# Nanobody mutations against a ferrous iron transporter FeoA-like domain-containing protein

Bacterial target: MSIGVAGPDLSARMSSASPIPLAELPDGQWATVADIPVPQDRADHDLVLRLMELGFVPGERVRIVAEGLGRRDPLAVRVGRSTFALRHHEAALILVNVHP

Starting nanobody, numbered sequentially like the target: QVQLVESGGGSVQAGGSLRLSCAASGYTISQIFFAWFRQAPGKGDERVAVISPSGGSTNYADSVKGRFTISQDNAKNTVYLQMNSLKPEDTALYYCASLVITESGRFQWNWGQGTQVTVSS

Here is the predicted structure of the unmutated complex.
């Protein structure tokens, strides 16, 4: 069977932007969860584990639901087919790579 | 170190089923997140399914939801991907992945070598 893929994936080479906290993702913008820093604070570590249980794992697509009012605490965050209300602090624990 | 050994790939006609296995060593599978990813020709990696440590939470890509099921067997320390109603577009190299903590203090996927699935029309 031929794998058939020509050359290296140029999109990976062109993706040089640093990840940002999910809390800073503009409304309506799609992003992908990046590698998640392990919090040193135990409460934050537990929060990250709970967010991963909800689907916020590296490689998952996310988006801030735009409500037209510009309110961002709590943030309505779409992950998979679910939407969750995250406090700003919770959303700050997850890093994302913004889609072009 | 965690080692992941995938098996169960192969060729199947459209509409068929396959079950992929991921044997883990170095960890108890009920203590870490696992995922299946795939890479098809001309495409980047796609997250197919994720299972939480206890097995209580699963997440699927839209393209496979309702057809694929991720599961775990703690007695065999093995994670599975049951793939039903296979389509030619499911043809890909499938990798098992475990969520590990890197030396730089980040949660990151640790990959197996992959197993090929080919679905013919």
């Amino acid at each position: 069977m031929s794998i058939g893929v020509a050359g290296p994936d140029l999109s990976a080479r062109m993706s040089s932007a640093s990840p940002i906290p999910l809390a800073e993702l503009p409304d309506g913008q799609w992003a992908t969860v990046a590698d998640i820093p392990v919090p040193q604070d135990r409460a934050d570590h537990d929060l990250v584990l709970r967010l991963m249980e909800l689907g916020f794992v590296p490689g998952e697509r996310v988006r801030i639901v735009a409500e037209g009012l510009g309110r961002r605490d709590p943030l309505a965050v779409r992950v998979g087919r679910s939407t969750f209300a995250l406090r700003h602090h919770e959303a700050a624990l997850i890093l994302v790579n913004v889609h072009p | 170190q965690v080692q992941l050994v995938e098996s169960g790939g192969g060729s199947v006609q459209a509409g068929g089923s396959l079950r992929l296995s991921c044997a883990a060593s170095g960890y108890t599978i009920s203590q870490i997140f696992f995922a299946w990813f795939r890479q098809a020709p001309g495409k980047g990696d796609e997250r197919v399914a994720v299972i939480s440590p206890s097995g209580g939470s699963t997440n699927y890509a839209d393209s496979v939801k309702g057809r694929f099921t991720i599961s775990q067997d703690n007695a065999k320390n093995t994670v599975y991907l049951q793939m039903n109603s296979l389509k030619p577009e499911d043809t890909a190299l499938y990798y098992c992945a475990s969520l590990v903590i890197t030396e730089s203090g980040r949660f990151q996927w640790n990959w197996g070598q992959g197993t090929q699935v080919t679905v013919s029309s």

All structures and binding outcomes here came from computation, not measurement.

## p.Phe33Tyr + p.Phe107Met + p.Gln108Arg

The p.Phe33Tyr + p.Phe107Met + p.Gln108Arg mutant was predicted to grip the target far less tightly than the starting design, which remained the current lead. In the binder, Phe33 of CDR1 had rested on target Met52 and Glu53. In CDR3, Phe107 had nestled among target Ile36, Val38, Val48 and Met52, while Gln108 hydrogen-bonded to target Asp35. The mutant could not be placed reliably, and no single mutation could be blamed.

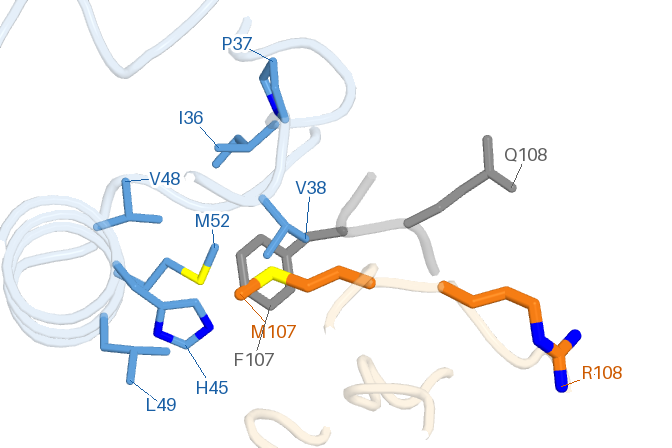
Binder p.Phe107Met and p.Gln108Arg overlaid on the earlier pose near target Ile36, Val38 and Met52, with old side chains gray, new ones orange and target residues blue. Here and below, any dashes link polar atoms that lie close in one sampled model; the text follows the consensus of the predictions, so the two can differ.

## p.Pro53Phe + p.Arg106Asp

Benchmarked against the current lead, p.Pro53Phe + p.Arg106Asp ranked far lower for predicted binding. Binder Pro53, in CDR2, had only grazed target Glu53, while binder Arg106 lay against target Asp35 and Pro37. No trustworthy complex emerged. An acid beside target Asp35 may have been repelled, although replacing proline could also have reshaped CDR2.

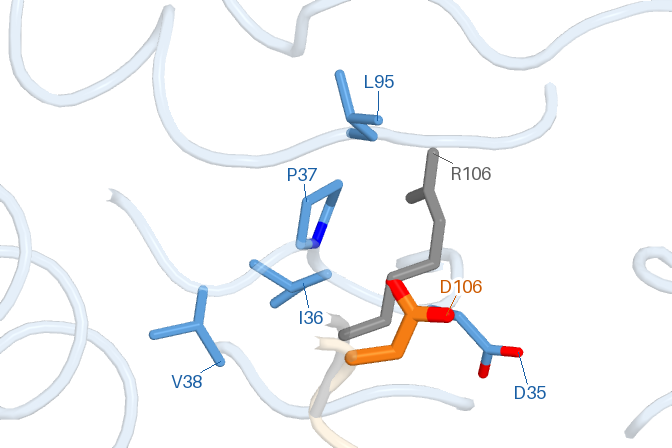
Binder p.Arg106Asp with target Asp35, Ile36 and Pro37.

## p.Ile101Val + p.Gln108Tyr + p.Trp109Gly

Following p.Ile101Val + p.Gln108Tyr + p.Trp109Gly, the binder was expected to bind much more weakly. Binder Ile101 had touched target Val38, and binder Trp109 had covered target Val57 and Pro58 while hydrogen-bonding to the proline's backbone. The new arrangement was uncertain. Glycine offers neither an aromatic surface nor a side-chain donor, a plausible cost, but positions 101 and 108 changed too.

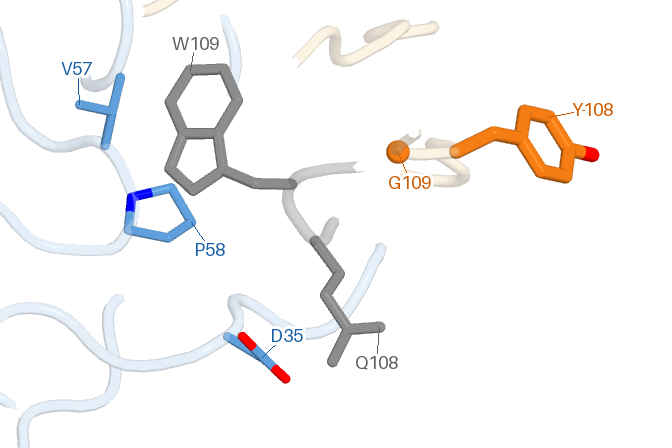
Binder p.Trp109Gly and p.Gln108Tyr overlaid on the earlier pose near target Asp35, Val57 and Pro58.

## p.Phe107Tyr

The p.Phe107Tyr form was predicted to grip less tightly than the current lead. Binder Tyr107 kept the backbone hydrogen bond to target Ile36 and the existing hydrophobic contacts, reached target Leu49, and hydrogen-bonded to target His45. Binder Arg106 also gained contact with target Ile36. These additions did not explain the decline, a reminder that more contacts need not mean a better design.

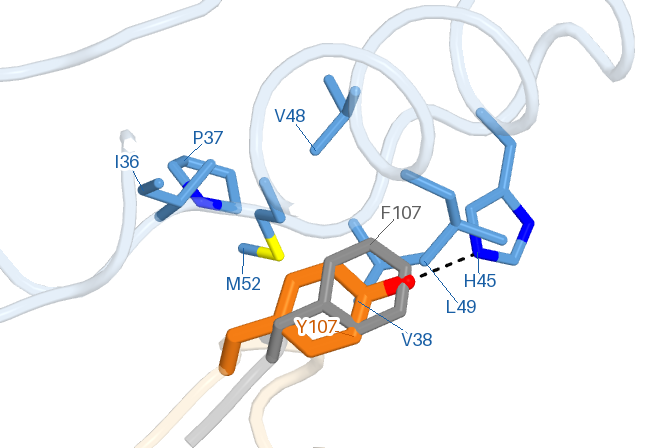
Binder p.Phe107Tyr among target Ile36, His45, Leu49 and Met52.

## p.Phe33Ser + p.Leu99Val + p.Phe107Tyr

Against the current lead, p.Phe33Ser + p.Leu99Val + p.Phe107Tyr ranked far lower for predicted binding. Binder Leu99, in CDR3, had lain against target Met52 and Pro58, so all the mutated residues had shared that methionine. Tyr107 alone had allowed a well-defined complex, whereas this mutant did not. Shrinking its neighbours at 33 and 99 may have left the methionine poorly covered.

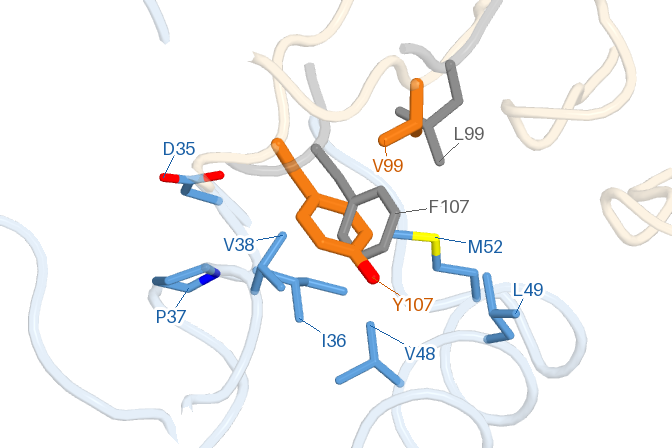
Binder p.Phe107Tyr and p.Leu99Val near target Ile36, Val48 and Met52.

## p.Phe33His

With p.Phe33His, predicted binding fell sharply, and the current lead stood. The binder's phenyl ring had sat against Met52 and Glu53 on the target's helix; with histidine, no dependable binding position was found. Because this mutation came alone, it showed that position 33 was sensitive. Histidine is also aromatic, but smaller and more polar, suggesting that phenylalanine's size and nonpolar face mattered.

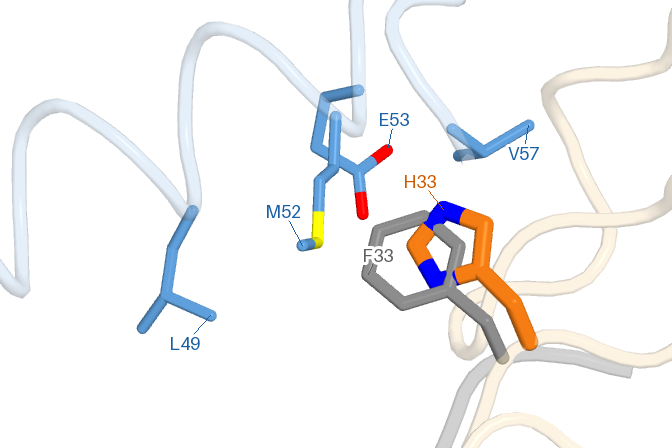
Binder p.Phe33His beside target Leu49, Met52 and Glu53.

## p.Ser52Asp + p.Ile101Phe

The p.Ser52Asp + p.Ile101Phe form was modelled as gripping far less tightly than the current lead. Binder Ser52, in CDR2, had sat against target Glu53, and binder Ile101 against target Val38. The mutant's placement was unresolved. Aspartate may have repelled the glutamate, or phenylalanine may have crowded the valine.

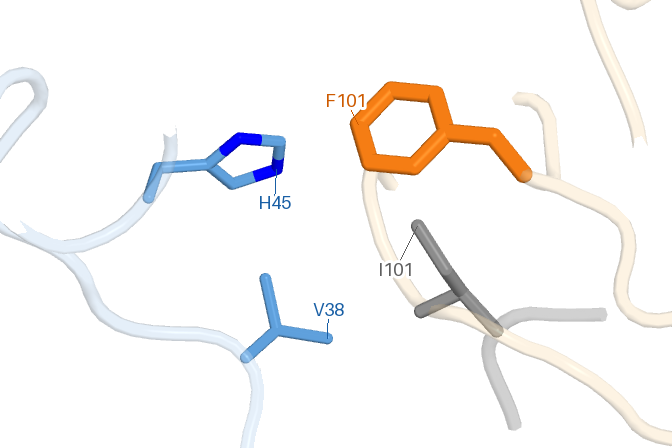
Binder p.Ile101Phe overlaid on the earlier pose near target Val38 and His45.

## p.Phe33Tyr + p.Gly105Arg + p.Phe107Ile

Compared with the current lead, p.Phe33Tyr + p.Gly105Arg + p.Phe107Ile ranked much lower for predicted binding. Binder Gly105 and Phe107 had paired their backbones with target Val38 and Ile36, respectively, fastening CDR3 along a target loop. No convincing complex remained. Isoleucine may have filled the hydrophobic site less well than a flat ring, but the sensitive position 33 also changed.

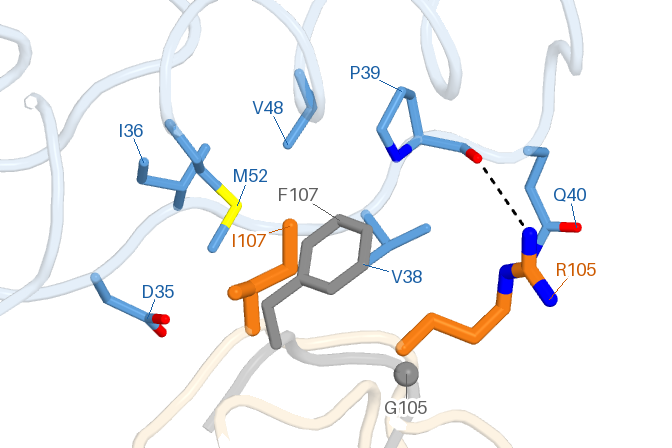
Binder p.Phe107Ile and p.Gly105Arg near target Ile36, Val38 and Gln40.

## p.Phe33Thr + p.Val50Phe + p.Ser57Ala

After p.Phe33Thr + p.Val50Phe + p.Ser57Ala, the binder was expected to bind far less tightly than the current lead. In CDR2, binder Val50 had brushed target Val57, and binder Ser57 had hydrogen-bonded to the backbone of target Glu53. The mutant had no reliable fit. It lacked both that serine hydroxyl and the ring at 33, and either loss could have contributed.

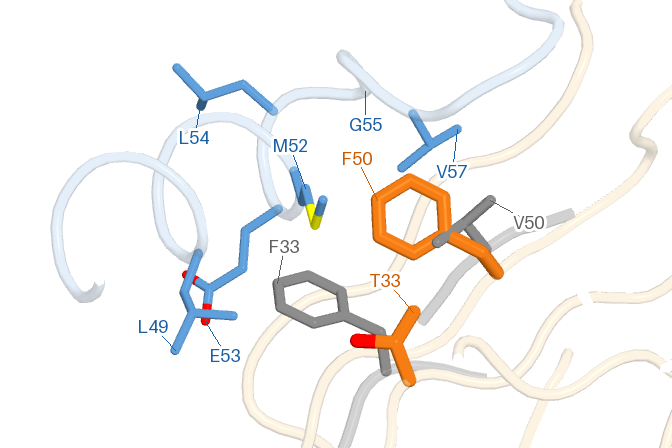
Binder p.Phe33Thr and p.Val50Phe near target Met52, Glu53 and Val57.

## p.Arg106His + p.Phe107Tyr + p.Gln108His

The p.Arg106His + p.Phe107Tyr + p.Gln108His form was predicted to grip more tightly and became the current lead. Binder His106 kept arginine's contacts with target Asp35 and Pro37 and added Ile36. Binder His108 preserved the hydrogen bond to target Asp35. Binder Tyr107 bonded to target His45 and stayed against Ile36, Val38 and Met52, though it lost Val48.

Since tyrosine alone had fared worse, the histidines probably supplied the gain or changed how the ring settled. Their individual roles were not separated.

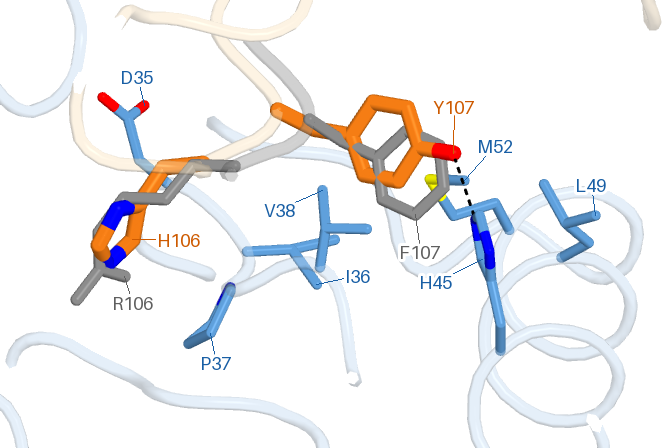
Binder p.Phe107Tyr and p.Arg106His with target Asp35, Ile36, Pro37 and His45.

## p.His106Trp + p.Tyr107Leu + p.Trp109Lys

Benchmarked against the new current lead, p.His106Trp + p.Tyr107Leu + p.Trp109Lys ranked far lower for predicted binding. The original residues had spanned the target from Asp35 to Pro58, and their replacements could not be positioned with confidence. Leucine could not hydrogen-bond to target His45, and lysine brought charge to a spot facing nonpolar target Val57 and Pro58. Either might have hurt, as might the bulk at 106.

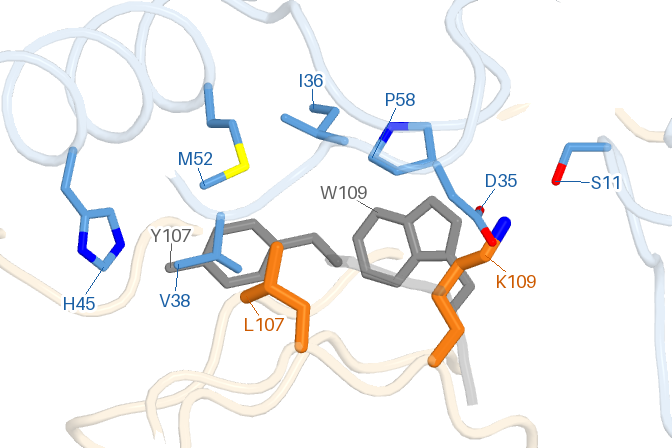
Binder p.Tyr107Leu and p.Trp109Lys overlaid on the earlier pose near target His45, Met52 and Pro58.

## p.Asn59Leu

Following p.Asn59Leu, the binder was expected to bind more tightly, and this mutant became the current lead. Binder Asn59, in CDR2, had skimmed target Glu53, Leu54 and Gly55. Leucine did the same and also lightly touched target Met52. A nonpolar side chain may have suited the end of this helix better than an amide, though such faint contacts only partly explained the gain.

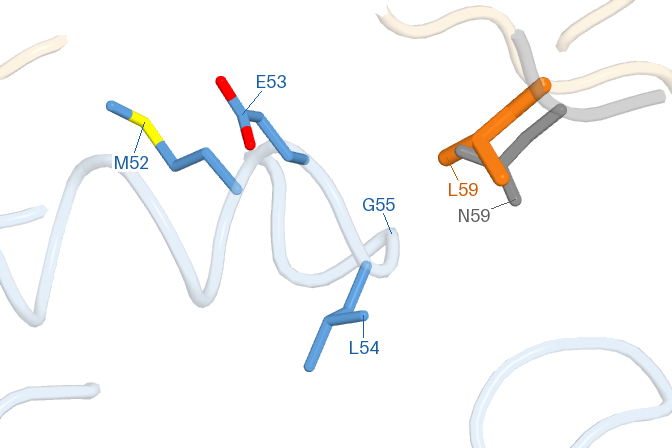
Binder p.Asn59Leu beside target Met52, Glu53, Leu54 and Gly55.

## p.His106Val + p.Trp109Leu

The p.His106Val + p.Trp109Leu form was predicted to grip far less tightly than the current lead. Binder His106 had lain along target Asp35, Ile36 and Pro37, and binder Trp109 over target Val57 and Pro58. The mutant's orientation was uncertain. Leucine is hydrophobic but lacks tryptophan's breadth and ring NH, which may have mattered alongside the shortening at 106.

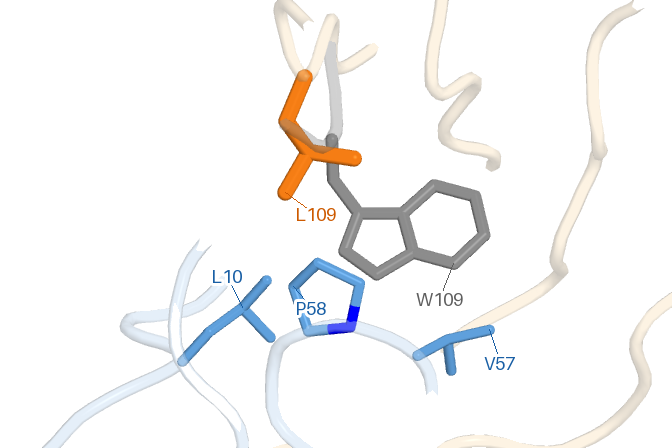
Binder p.Trp109Leu overlaid on the earlier pose near target Leu10, Val57 and Pro58.

## p.Phe33Ile + p.Leu99Phe + p.Gly105Tyr

Set against the current lead, p.Phe33Ile + p.Leu99Phe + p.Gly105Tyr ranked much lower for predicted binding. Binder Phe33 and Leu99 had both met target Met52, while binder Gly105 bonded to the backbone of target Val38. No credible complex was found. Moving the ring from 33 to 99 kept the pair nonpolar but may have spoiled its shape; the tyrosine's effect was unknown.

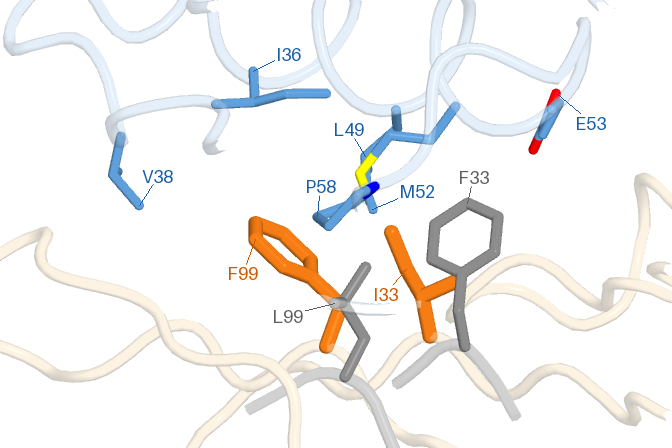
Binder p.Phe33Ile and p.Leu99Phe around target Met52, Glu53 and Pro58.

## p.Ser57Thr + p.Leu99Ala

With p.Ser57Thr + p.Leu99Ala, the binder was expected to bind far more weakly than the current lead. In that design, binder Ser57 rested against target Glu53, and binder Leu99 bridged target Met52 and Pro58. The mutant could not be placed securely. Threonine was the milder change, so a gap left by alanine seemed the likelier, though unproven, cause.

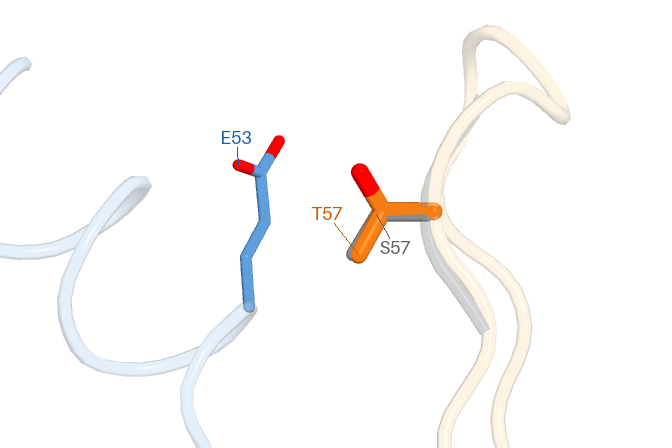
Binder p.Ser57Thr overlaid on the earlier pose beside target Glu53.

## p.Gly105Val + p.His106Arg

The p.Gly105Val + p.His106Arg form was predicted to grip about as tightly as the current lead, which was kept. Binder Val105 retained the backbone bond to target Val38 and added side-chain packing there. Binder Arg106 touched the same residues as histidine had: target Asp35, Ile36 and Pro37. Glycine was therefore not essential at 105, though opposing effects of the mutations could have cancelled.

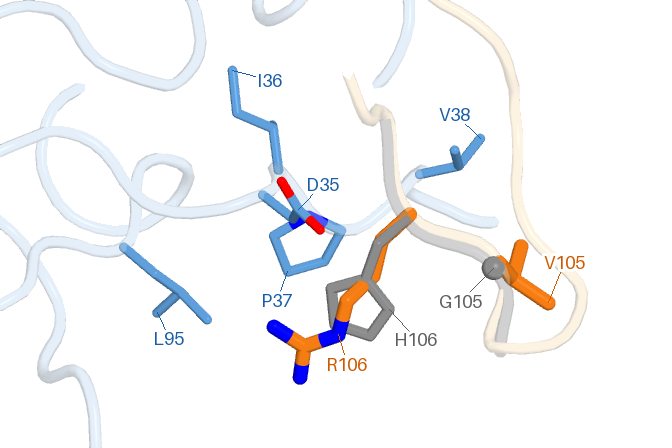
Binder p.His106Arg and p.Gly105Val along target Asp35, Ile36, Pro37 and Val38.

## p.Leu99Thr + p.His106Lys + p.Trp109Ile

Relative to the current lead, p.Leu99Thr + p.His106Lys + p.Trp109Ile ranked far lower for predicted binding. Binder Leu99 and Trp109 had jointly covered target Pro58, with binder His106 beside target Asp35. The new complex was poorly defined. Since arginine had been accommodated at 106, lost hydrophobic coverage seemed a likelier cause than lysine's charge.

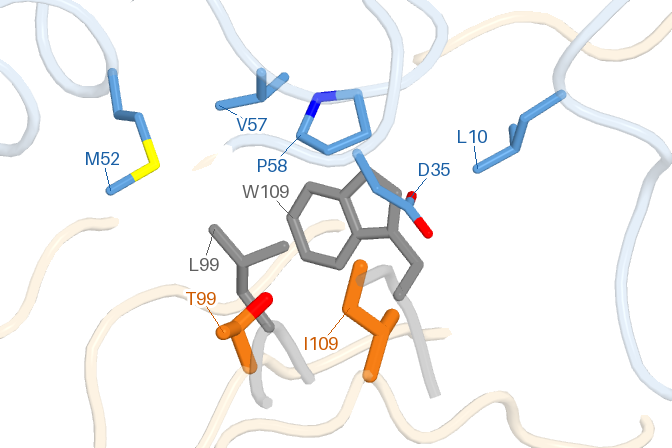
Binder p.Trp109Ile and p.Leu99Thr overlaid on the earlier pose near target Met52, Val57 and Pro58.

## p.Gly105Asn + p.His108Arg

Following p.Gly105Asn + p.His108Arg, the binder was expected to bind more tightly, making this mutant the current lead. Binder Asn105 kept the backbone pairing with target Val38, packed against it, and added a side-chain hydrogen bond to its backbone. Binder Arg108 replaced histidine's hydrogen bond to target Asp35 with a salt bridge. Both changes suited their partners chemically, but neither was tested alone. Arg108 had also appeared in the first mutant, whose decline may thus have come from its other mutations.

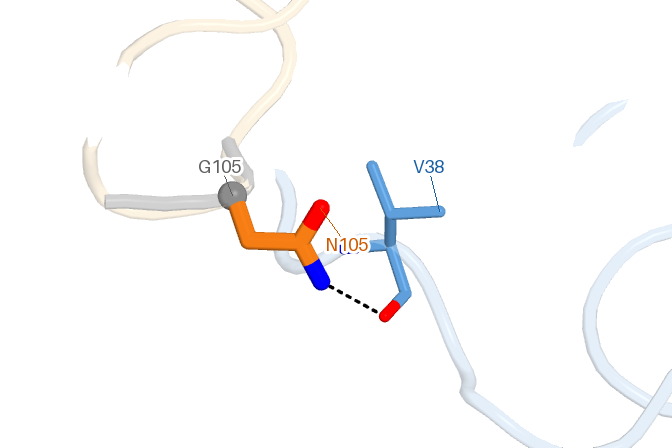
Binder p.Gly105Asn beside target Val38.

## The best design and what the target wants

The best design carried p.Asn59Leu + p.Gly105Asn + p.Arg106His + p.Phe107Tyr + p.Gln108Arg. It ranked far above the start for predicted binding, with a confidently modelled interface.

Final sequence: QVQLVESGGGSVQAGGSLRLSCAASGYTISQIFFAWFRQAPGKGDERVAVISPSGGSTLYADSVKGRFTISQDNAKNTVYLQMNSLKPEDTALYYCASLVITESNHYRWNWGQGTQVTVSS

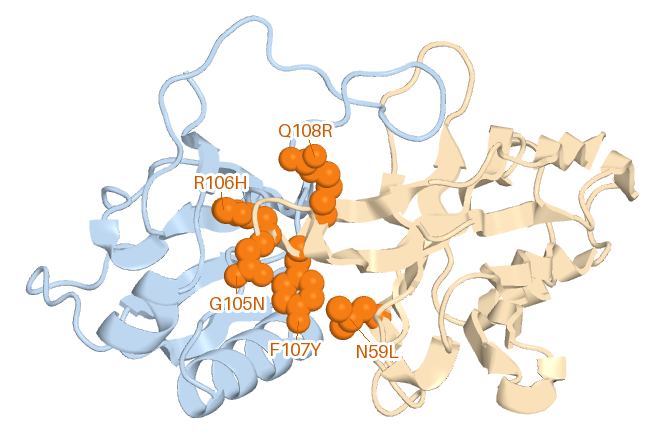
The final complex, with the target pale blue, the binder pale orange and side chains differing from the start as orange spheres.

The predictions favored a hydrophobic core around target Met52 and Pro58, built from binder Phe33, Leu99, Trp109 and an aromatic ring at 107. Tyrosine at 107 reached target His45 but featured in a gain only alongside neighbouring mutations. At the edges, they favored leucine at binder position 59 and retained binder Ile101 against target Val38.

Along the target's Asp35 to Val38 loop, the predictions favored backbone pairing from binder positions 105 and 107, with room for side-chain variation. The best combination placed an amide at 105, histidine at 106 and a positive charge at 108, facing target Asp35. Unchanged framework residues completed the interface: binder Arg47 and Asp62 formed salt bridges with target Glu60 and Arg81, respectively, while binder Tyr95 and Trp111 met target Pro8.

The predictions disfavored replacing binder Phe33, Leu99 or Trp109, removing the ring at 107, and placing acids at binder positions 52 or 106, near target Glu53 and Asp35. Of these warnings, only that for Phe33 was backed by a mutation tested alone; the others were inferred from combinations.